# A nanobody against a uracil-DNA glycosylase-like protein

Let's begin with the surface our nanobody covers. On the target, a uracil-DNA glycosylase-like domain-containing protein, a helix runs into a loop to form a hydrophobic patch, with arginines and glutamates nearby.

Here is the target: MARPRLIRLLEEVRACRLCEDVLPLGPRPVIRAARSARILIIGQAPGTRVHATGIPWNDPSGDRLREWLAMDAETFYDERRIAIMPMGLCYPGRGRSGDLPPRPECAPTWHERVRAELPALRLTLLIGQYAQRYYLAPSGAWRGSLTENVRHYAAVLPGYFPLPHPSPRNRLWLRQRPWFEAEVVPALREAVREALSAAPSA

And here is our starting nanobody: QVQLQESGGGLVQPGGSLRLSCAASGFTFSKYWMSWVRQAPGEGREWVSSISPSRGRTYYADSVKGRFTIARDNVKNTLYLLMDSLKSDDTAVYYCARLNFGGGPPSWGQGTQVTVSS

Structure prediction before any mutation:
């Protein structure tokens, strides 16, 4: 029996060395996917903890994200339900004020191919401006800023849900925008619940 | 294959009303989110409204909220947009769209012209 196409593709992804010359810790692609996944989580790129462990979102940002989703770690890390594919699959290095942007080569190389192997997807989370620009700008759905995308999340339902980065360093953004926790997070939880629900009653 | 056919456009005076229809075939209509999108001359496409498969959730762009109503009939496989208090800014080609779960490009209809004379 031929191995499933997704398995072969993930082996290709994990063997990627496209950015080898510029990655300070070398290539270590971080990705999780299975054909049954209902939700795809697209963040920016692995940080140093994620690079070291290979475990996506195993950091304080991941704790905040799971809180927003009302999702325990068992569900979050079940690749049969939740796929995880960042805009940059490898740790990009550090700049002056934080991690560098995801490598621009990465998503165009892999994202379309991986998504084509995920037929069960119901919802794609777009965490941060890089994911949002990549997925929303080509259709004209990019609204000029991350804040505007998140404020008007309804415009891209059910396929996408734009989110700010859940980093603890993003506290000021959250404090200045009480509508996020009051209005957006409840809608996010509803979208997540719907995407993960058992077969519909009809 | 997916087929979406819009109708009900036309010329109307400011303050007037129109009802757009979109006949759907080639897929299980009742299982998909549907939306209306419009494109004014010389502009990009603008999202107008979306409705969930079960009709329980409706969403509207700020520019049309309170004036437009999206509805669906899952027995007749038809999507509607009821437009009241029309303004010249509402002049556009209106497209019906089937939205895909998980993202990806929508399936589009041919469009129907709405012209609000002012």
């Amino acid at each position: 029996m031929a191995r499933p196409r997704l398995i072969r593709l993930l082996e290709e992804v994990r063997a990627c060395r496209l950015c080898e010359d510029v990655l300070p810790l070398g290539p270590r692609p971080v990705i999780r996917a299975a054909r049954s996944a209902r939700i795809l989580i697209i963040g920016q790129a692995p940080g140093t903890r994620v690079h070291a462990t290979g475990i996506p979102w195993n950091d304080p940002s991941g704790d905040r994200l799971r809180e927003w989703l009302a999702m325990d770690a068992e569900t979050f890390y079940d690749e049969r339900r939740i796929a995880i594919m960042p805009m940059g699959l490898c740790y990009p290095g550090r700049g002056r004020s934080g991690d560098l942007p995801p490598r621009p080569e990465c998503a165009p190389t892999w994202h379309e191919r991986v998504r084509a192997e995920l037929p069960a997807l119901r919802l794609t989370l777009l965490i941060g401006q890089y994911a949002q620009r990549y997925y929303l700008a080509p259709s004209g759905a990019w609204r000029g800023s991350l804040t505007e995308n998140v404020r008007h999340y309804a415009a891209v339902l059910p396929g996408y849900f734009p989110l700010p980065h859940p980093s603890p360093r993003n506290r000021l953004w959250l404090r200045q925008r009480p509508w996020f926790e009051a209005e957006v997070v409840p809608a996010l939880r509803e979208a997540v619940r719907e995407a993960l629900s058992a077969a519909p009653s009809a | 294959q997916v087929q979406l056919q819009e109708s009900g456009g036309g010329l109307v005076q400011p303050g007037g009303s129109l009802r757009l229809s979109c006949a759907a075939s080639g897929f299980t209509f009742s299982k998909y989110w549907m939306s209306w999108v419009r494109q004014a001359p010389g502009e990009g496409r603008e999202w107008v409204s979306s409705i969930s498969p079960s009709r329980g959730r409706t969403y509207y762009a700020d520019s049309v909220k309170g004036r437009f109503t999206i509805a669906r009939d899952n027995v007749k496989n038809t999507l509607y947009l009821l437009m009241d208090s029309l303004k010249s800014d509402d002049t556009a080609v209106y497209y019906c769209a089937r939205l895909n779960f998980g993202g990806g490009p929508p399936s589009w209809g041919q469009g129907t012209q709405v012209t609000v004379s002012s």

We number sequentially along each chain, without an antibody scheme. The binder's W33 in CDR1, framework W47, Y59 in CDR2 and L99 in CDR3 together cover target A154, A155, L157 and P158. In CDR2, R57 pairs with target E190 and E194. In CDR3, F101 rests against target R122 and P158, while the G102 backbone hydrogen-bonds to target R115 and R122.

Every structure and every shift in binding here is computed, with no measurement to confirm it. We compare each variant with the best design so far, the parent sequence.

## 1. N100K

For variant N100K, predicted affinity is higher than for the parent sequence. In CDR3, both asparagine and lysine only graze target P158 and G159. We add length and a positive charge, but the contacts don't explain the gain. We carry K100 forward.

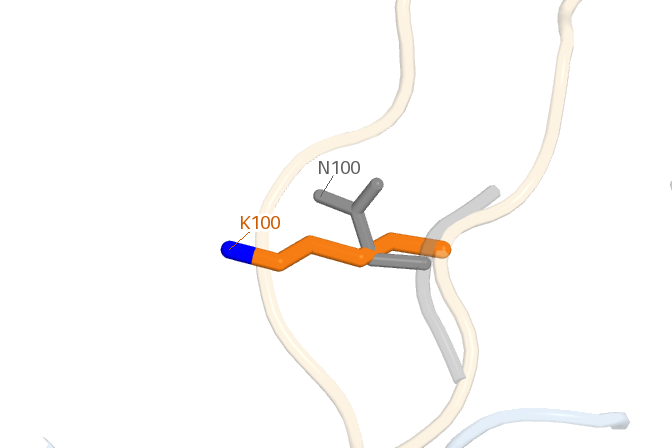
N100K, with the old side chain gray and the new one orange; target residues, blue in close-ups, are too distant to be drawn here. Dashes in these pictures mark polar contacts in a single prediction; only those that persist from model to model count as bonds in the text.

## 2. W33D

With W33D, the binder is predicted to hold the target far less tightly. The CDR1 tryptophan lies against target L157 and P158, and with aspartate the binder cannot be placed reliably. A small, charged group that prefers water is probably a poor cover for these nonpolar residues. We keep W33.

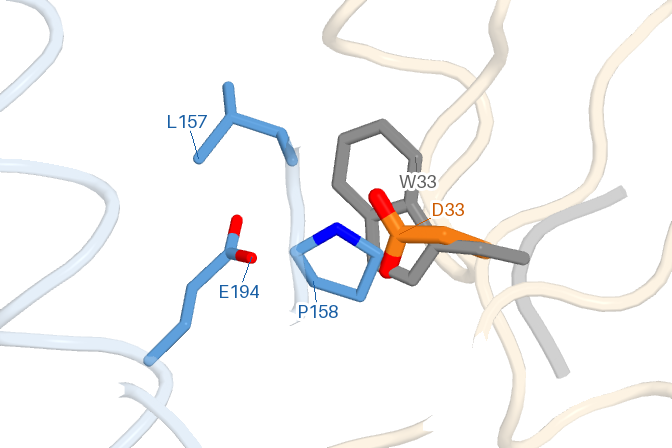
W33D with target L157, P158 and E194.

## 3. F101V

With F101V, we can expect affinity to stay roughly put. Valine touches target R122 and P158, just as phenylalanine does. Elsewhere, binder G103 gains a backbone hydrogen bond with target G159, while binder W33 lets go of target L157. So this CDR3 position seems able to manage without an aromatic ring. With no clear gain, the parent sequence stands.

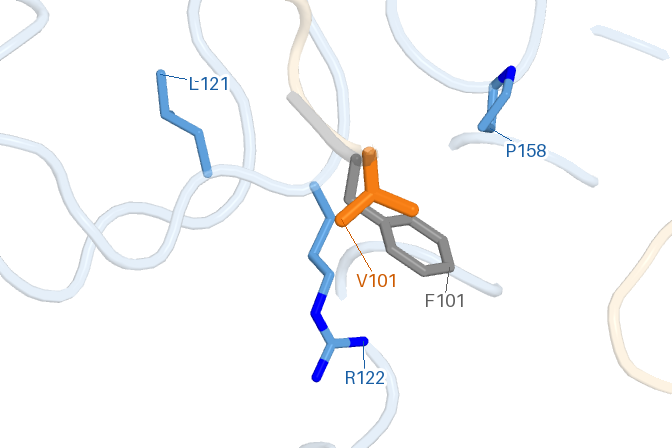
F101V with target L121, R122 and P158.

## 4. K31R+Y59L

With the parent sequence as the baseline, K31R+Y59L sharply lowers predicted affinity. In the parent, CDR1's K31 touches target S201, and Y59 spreads across target Y153, A154 and L157. The variant yields no dependable complex. I suspect leucine cannot span the surface that the tyrosine ring covers, but we can't separate the two changes, and we keep neither.

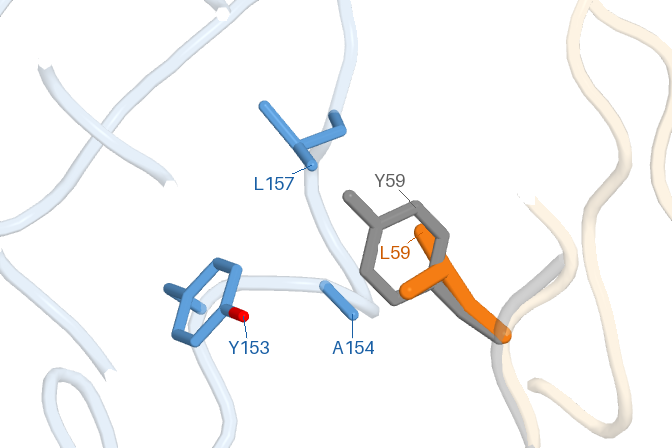
Y59L, laid onto the earlier design's pose, with target Y153, A154 and L157.

## 5. R57T

The R57T variant looks, in the prediction, like a much worse binder than the parent sequence. Arginine lies along target E190 and forms salt bridges with it and E194. With threonine, the binding arrangement becomes uncertain. A short, neutral side chain likely lacks both the reach and the charge for these helical glutamates, so we set it aside.

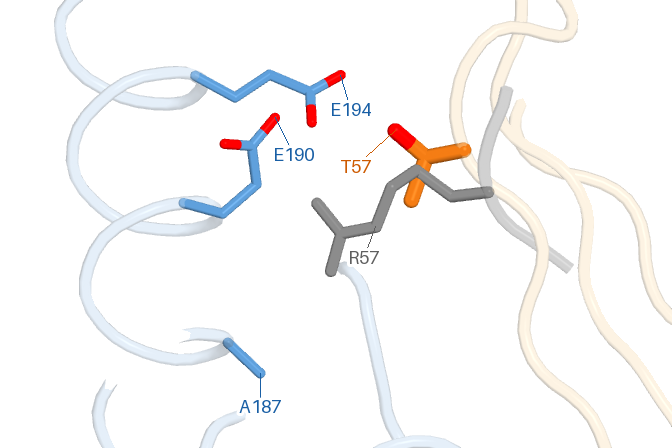
R57T with target A187, E190 and E194.

## 6. F101D+G103Y

Were the binder to take on F101D+G103Y, the predicted result would be a large loss of binding. In the parent, F101 sits against target R122 and P158, and G103 brushes target R115, G159 and Y160. We get no trustworthy placement for the variant. Aspartate may be costly beside a proline, even with an arginine nearby, and tyrosine may crowd CDR3. Either could be responsible, and we drop both.

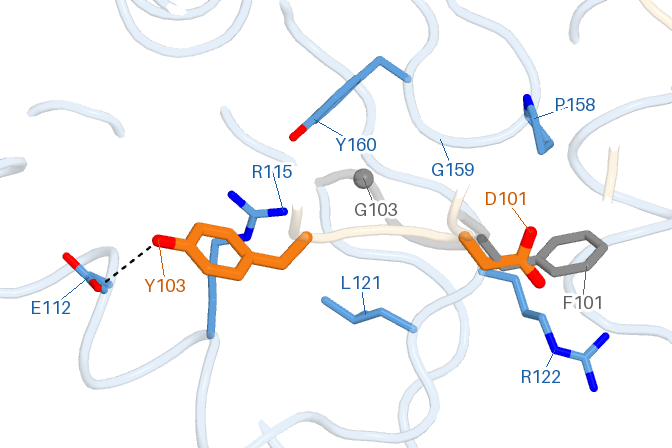
F101D+G103Y with nearby target residues, including R115, R122, P158, G159 and Y160.

## 7. Y59I+F101W

For variant Y59I+F101W, computed affinity is far lower than for the parent sequence. We replace the binder's rings over target Y153, A154 and L157 and over target R122 and P158, and the new contacts are unresolved. Branched isoleucine may cover too little, or tryptophan may need too much room. The pair can't tell us which, and neither goes forward.

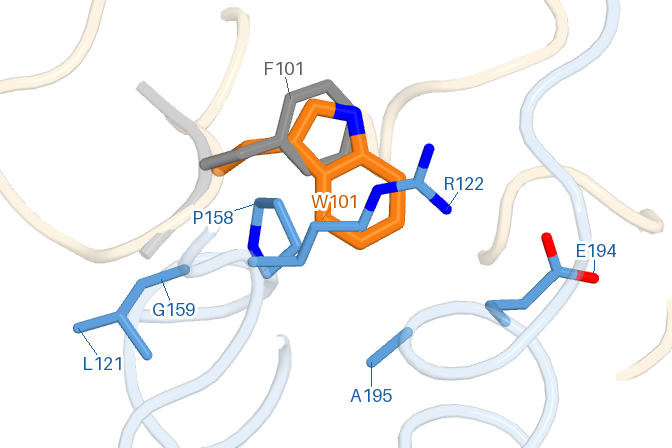
F101W with nearby target residues, including L121, R122, P158 and E194.

## 8. R57K+F101L

With R57K+F101L, the modelled binder appears to grip the target more tightly. Lysine keeps the salt bridges to target E190 and E194, though it loses arginine's packing against E190. Leucine maintains contact with target R122 and P158, while binder W33 slips off target L157.

Notice that each change preserves its position's chemistry: a long cation at 57, a hydrophobe at 101. We can't credit either alone, and both join K100 in the parent sequence.

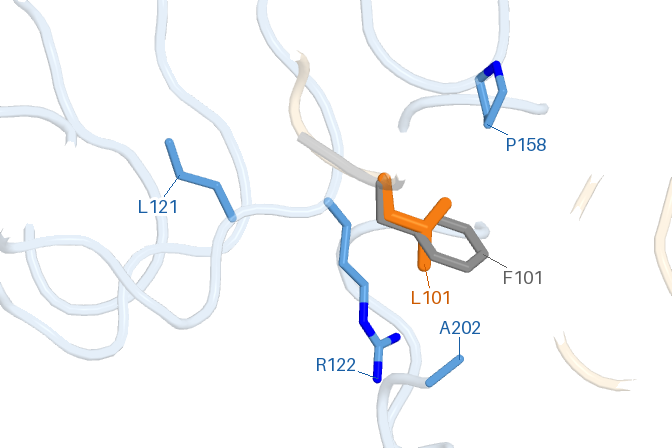
F101L with target L121, R122, P158 and A202.

## 9. K31Y

If we make K31Y, affinity is expected to decrease. In this parent, the CDR1 lysine has no stable partner on the target, whereas tyrosine leans on A202 at the end of the target chain. So an added contact need not help, and the contacts alone don't account for the decline. We keep K31.

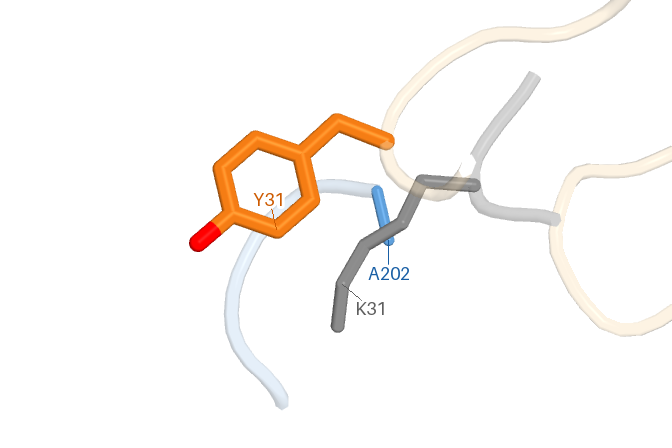
K31Y with target A202.

## 10. K31S+G103P

Against the parent sequence, K31S+G103P greatly lowers computed affinity. K31 has no lasting target contact to lose, but G103 shares a backbone hydrogen bond with target G159. The variant has no convincing bound arrangement. Proline restricts the backbone and lacks an amide hydrogen, so it could disrupt this part of CDR3, although serine may contribute too. We leave both behind.

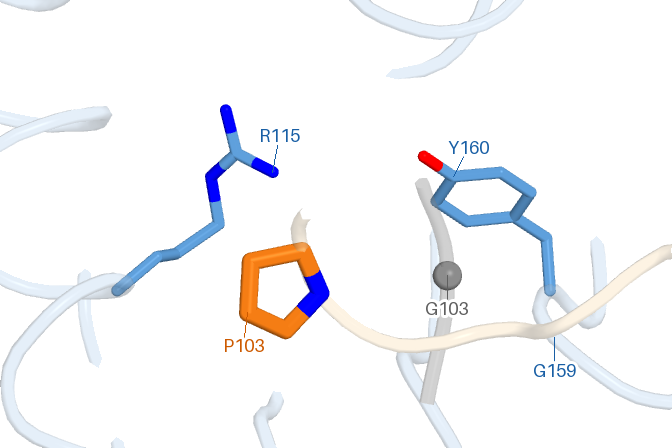
G103P, laid onto the earlier design's pose, with target R115, G159 and Y160.

## 11. Y32I+W33F

The Y32I+W33F variant is predicted to be a far worse binder than the parent sequence. Position 32 makes no consistent target contact before or after. Phenylalanine at 33 reaches target L157 and P158, where this parent's tryptophan touches only P158, but binder K57 loses its salt bridge to target E194. Perhaps the smaller ring fills the space less well, or isoleucine alters CDR1's shape. The parent sequence stays.

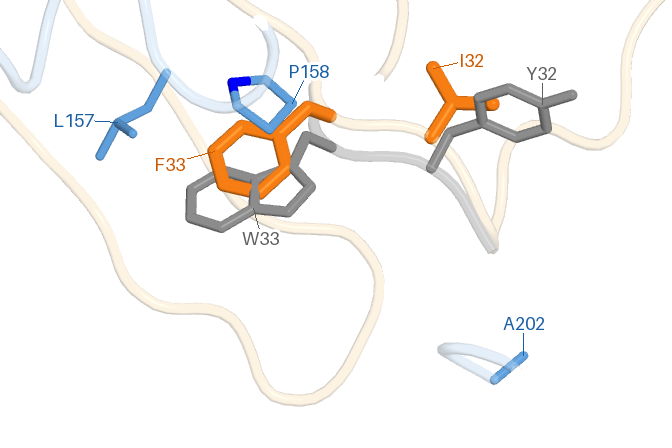
Y32I+W33F with target L157, P158 and A202.

## 12. L99F

Were the binder to take on L99F, we would expect a large loss of binding. Leucine in CDR3 sits against target P158, and with phenylalanine the model finds no reliable fit. Both are hydrophobic, so shape is the likelier issue: a rigid, flat ring may not fit where leucine does. We keep L99.

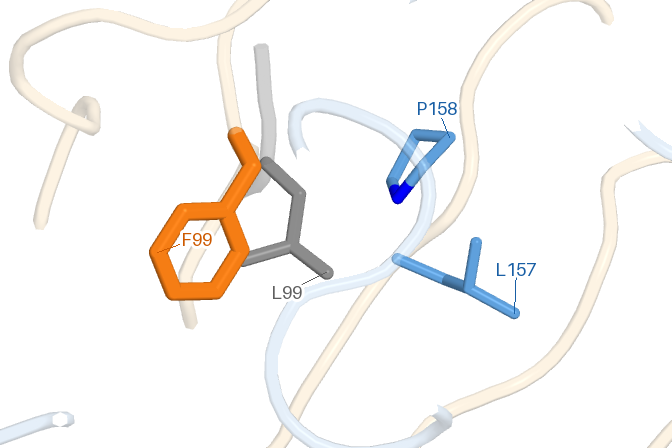
L99F with target L157 and P158.

## 13. L99W

For variant L99W, modelled affinity is far below that of the parent sequence. Again we trade leucine's contact with target P158 for an ill-defined complex. Taken with phenylalanine, this suggests that there is little room for an aromatic ring at 99. Leucine stays.

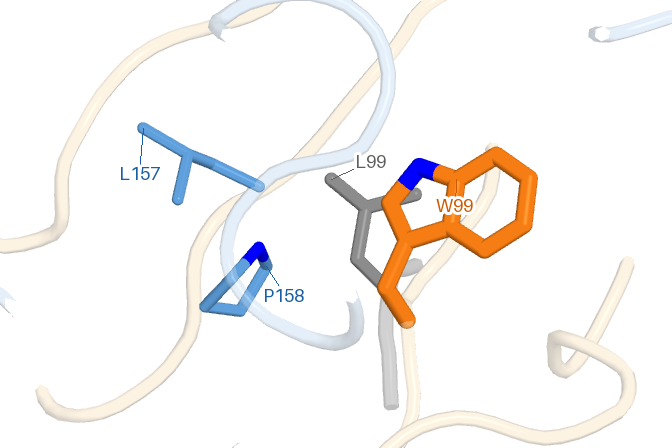
L99W with target L157 and P158.

## 14. P53S

With P53S, the binder is predicted to hold the target more tightly. Neither residue at this CDR2 position steadily touches the target. Elsewhere, binder W33 regains target L157, and binder K57 gives up its salt bridge to target E194. Removing proline may let the loop settle differently, though the contacts don't establish that. We carry S53 forward.

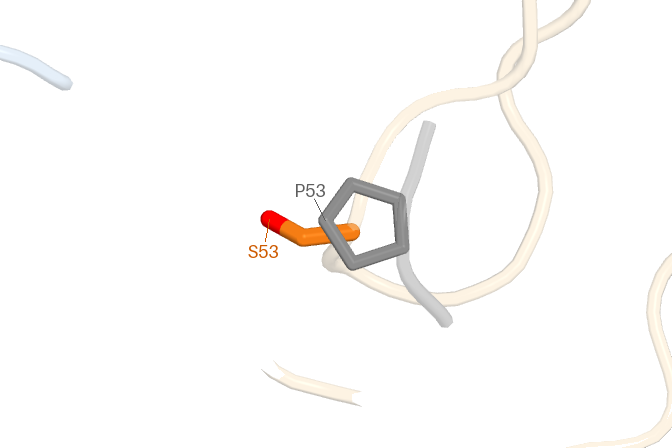
P53S, with no target residue close enough to be drawn.

## 15. K31Y+G104E

If we make K31Y+G104E, predicted affinity falls steeply. K31, which now touches target A202, gives way to a tyrosine that rests on target P200 and shares a backbone hydrogen bond with A202. Meanwhile, G104's backbone bond to target Y160 disappears, and glutamate finds no steady partner.

Binder G103 picks up target Y160 but releases G159, and binder G102 loses its bond to target T124. This rearrangement of CDR3 is plausibly costly, but remember that K31Y alone also sets back an earlier parent. We take neither change.

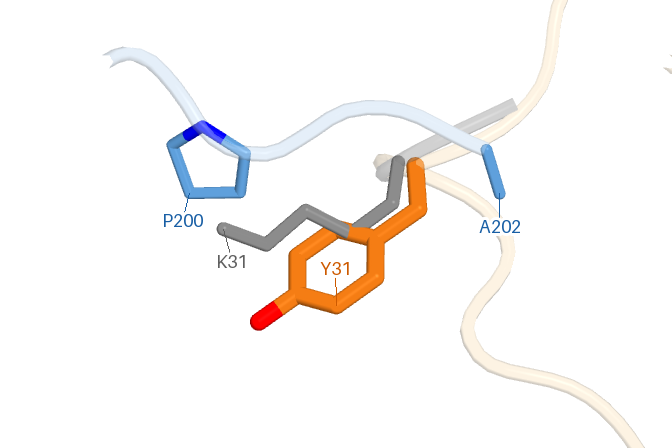
K31Y with target P200 and A202.

## 16. K100H+G103N

With the parent sequence as the baseline, K100H+G103N lowers predicted affinity by a wide margin. At 100, lysine skims target G159, and histidine skims P158 and G159. At 103, glycine's backbone bond with target G159 gives way to asparagine's hydrogen bonds to the backbone of target R115 and L118.

Binder W33 gains a hydrogen bond to target E194, but binder K57, G102 and G104 lose their links to target E190, T124 and Y160, respectively. The new bonds apparently don't repay those losses, whichever change causes them. We keep the parent sequence.

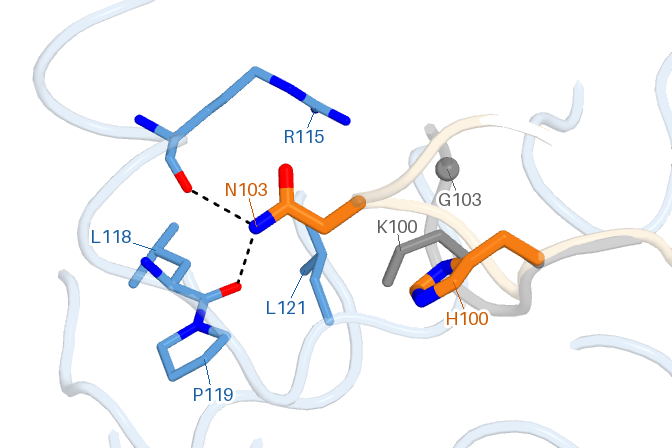
K100H+G103N, with the old binder laid onto the new pose, beside target R115, L118, P119 and L121.

## 17. W33H

The W33H variant looks, by computation, like a much worse binder than the parent sequence. Tryptophan covers target L157 and P158, whereas histidine retains only P158, and the binder shifts on the target. As with aspartate and phenylalanine, the result fits a need for a broad, largely nonpolar ring. We keep W33.

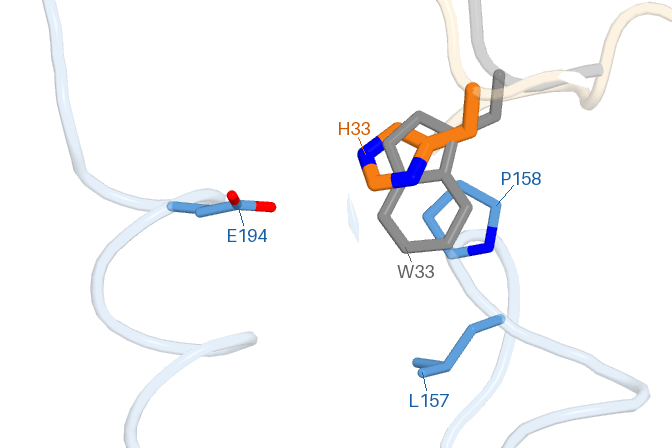
W33H with target L157, P158 and E194.

## What this target wants

Our best design carries P53S+R57K+N100K+F101L. It is predicted to bind far better than the start, with a confidently modelled interface.

Here is its sequence: QVQLQESGGGLVQPGGSLRLSCAASGFTFSKYWMSWVRQAPGEGREWVSSISSSRGKTYYADSVKGRFTIARDNVKNTLYLLMDSLKSDDTAVYYCARLKLGGGPPSWGQGTQVTVSS

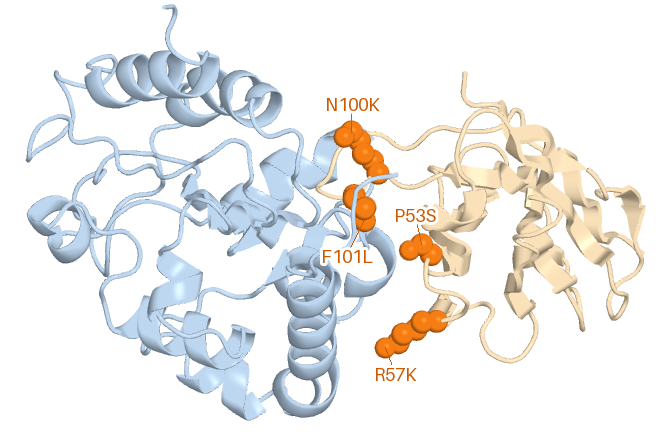
The whole final complex, with the target pale blue, the binder pale orange and the side chains that differ from the start as orange spheres.

The predictions favor a fitted hydrophobic cover for target A154, A155, L157 and P158. On the binder, that means tryptophan at 33, leucine at 99 and a moderately sized hydrophobe at 101. W47 and Y59 complete the cover, though we never vary W47 and change Y59 only in pairs.

They also favor a long, positive side chain at binder 57, facing target E190, and glycines at binder 102 to 104, whose backbones bond to target R115, R122, T124, G159 and Y160. The case for those glycines rests on their contacts and on paired changes at 103 and 104. Binder S53 and K100 are preferred for less obvious reasons.

Finally, the predictions steer us away from shrinking the binder's W33, putting a short, neutral residue at 57, placing tyrosine at 31 or an aromatic ring at 99, and adding side chains to the CDR3 glycine run.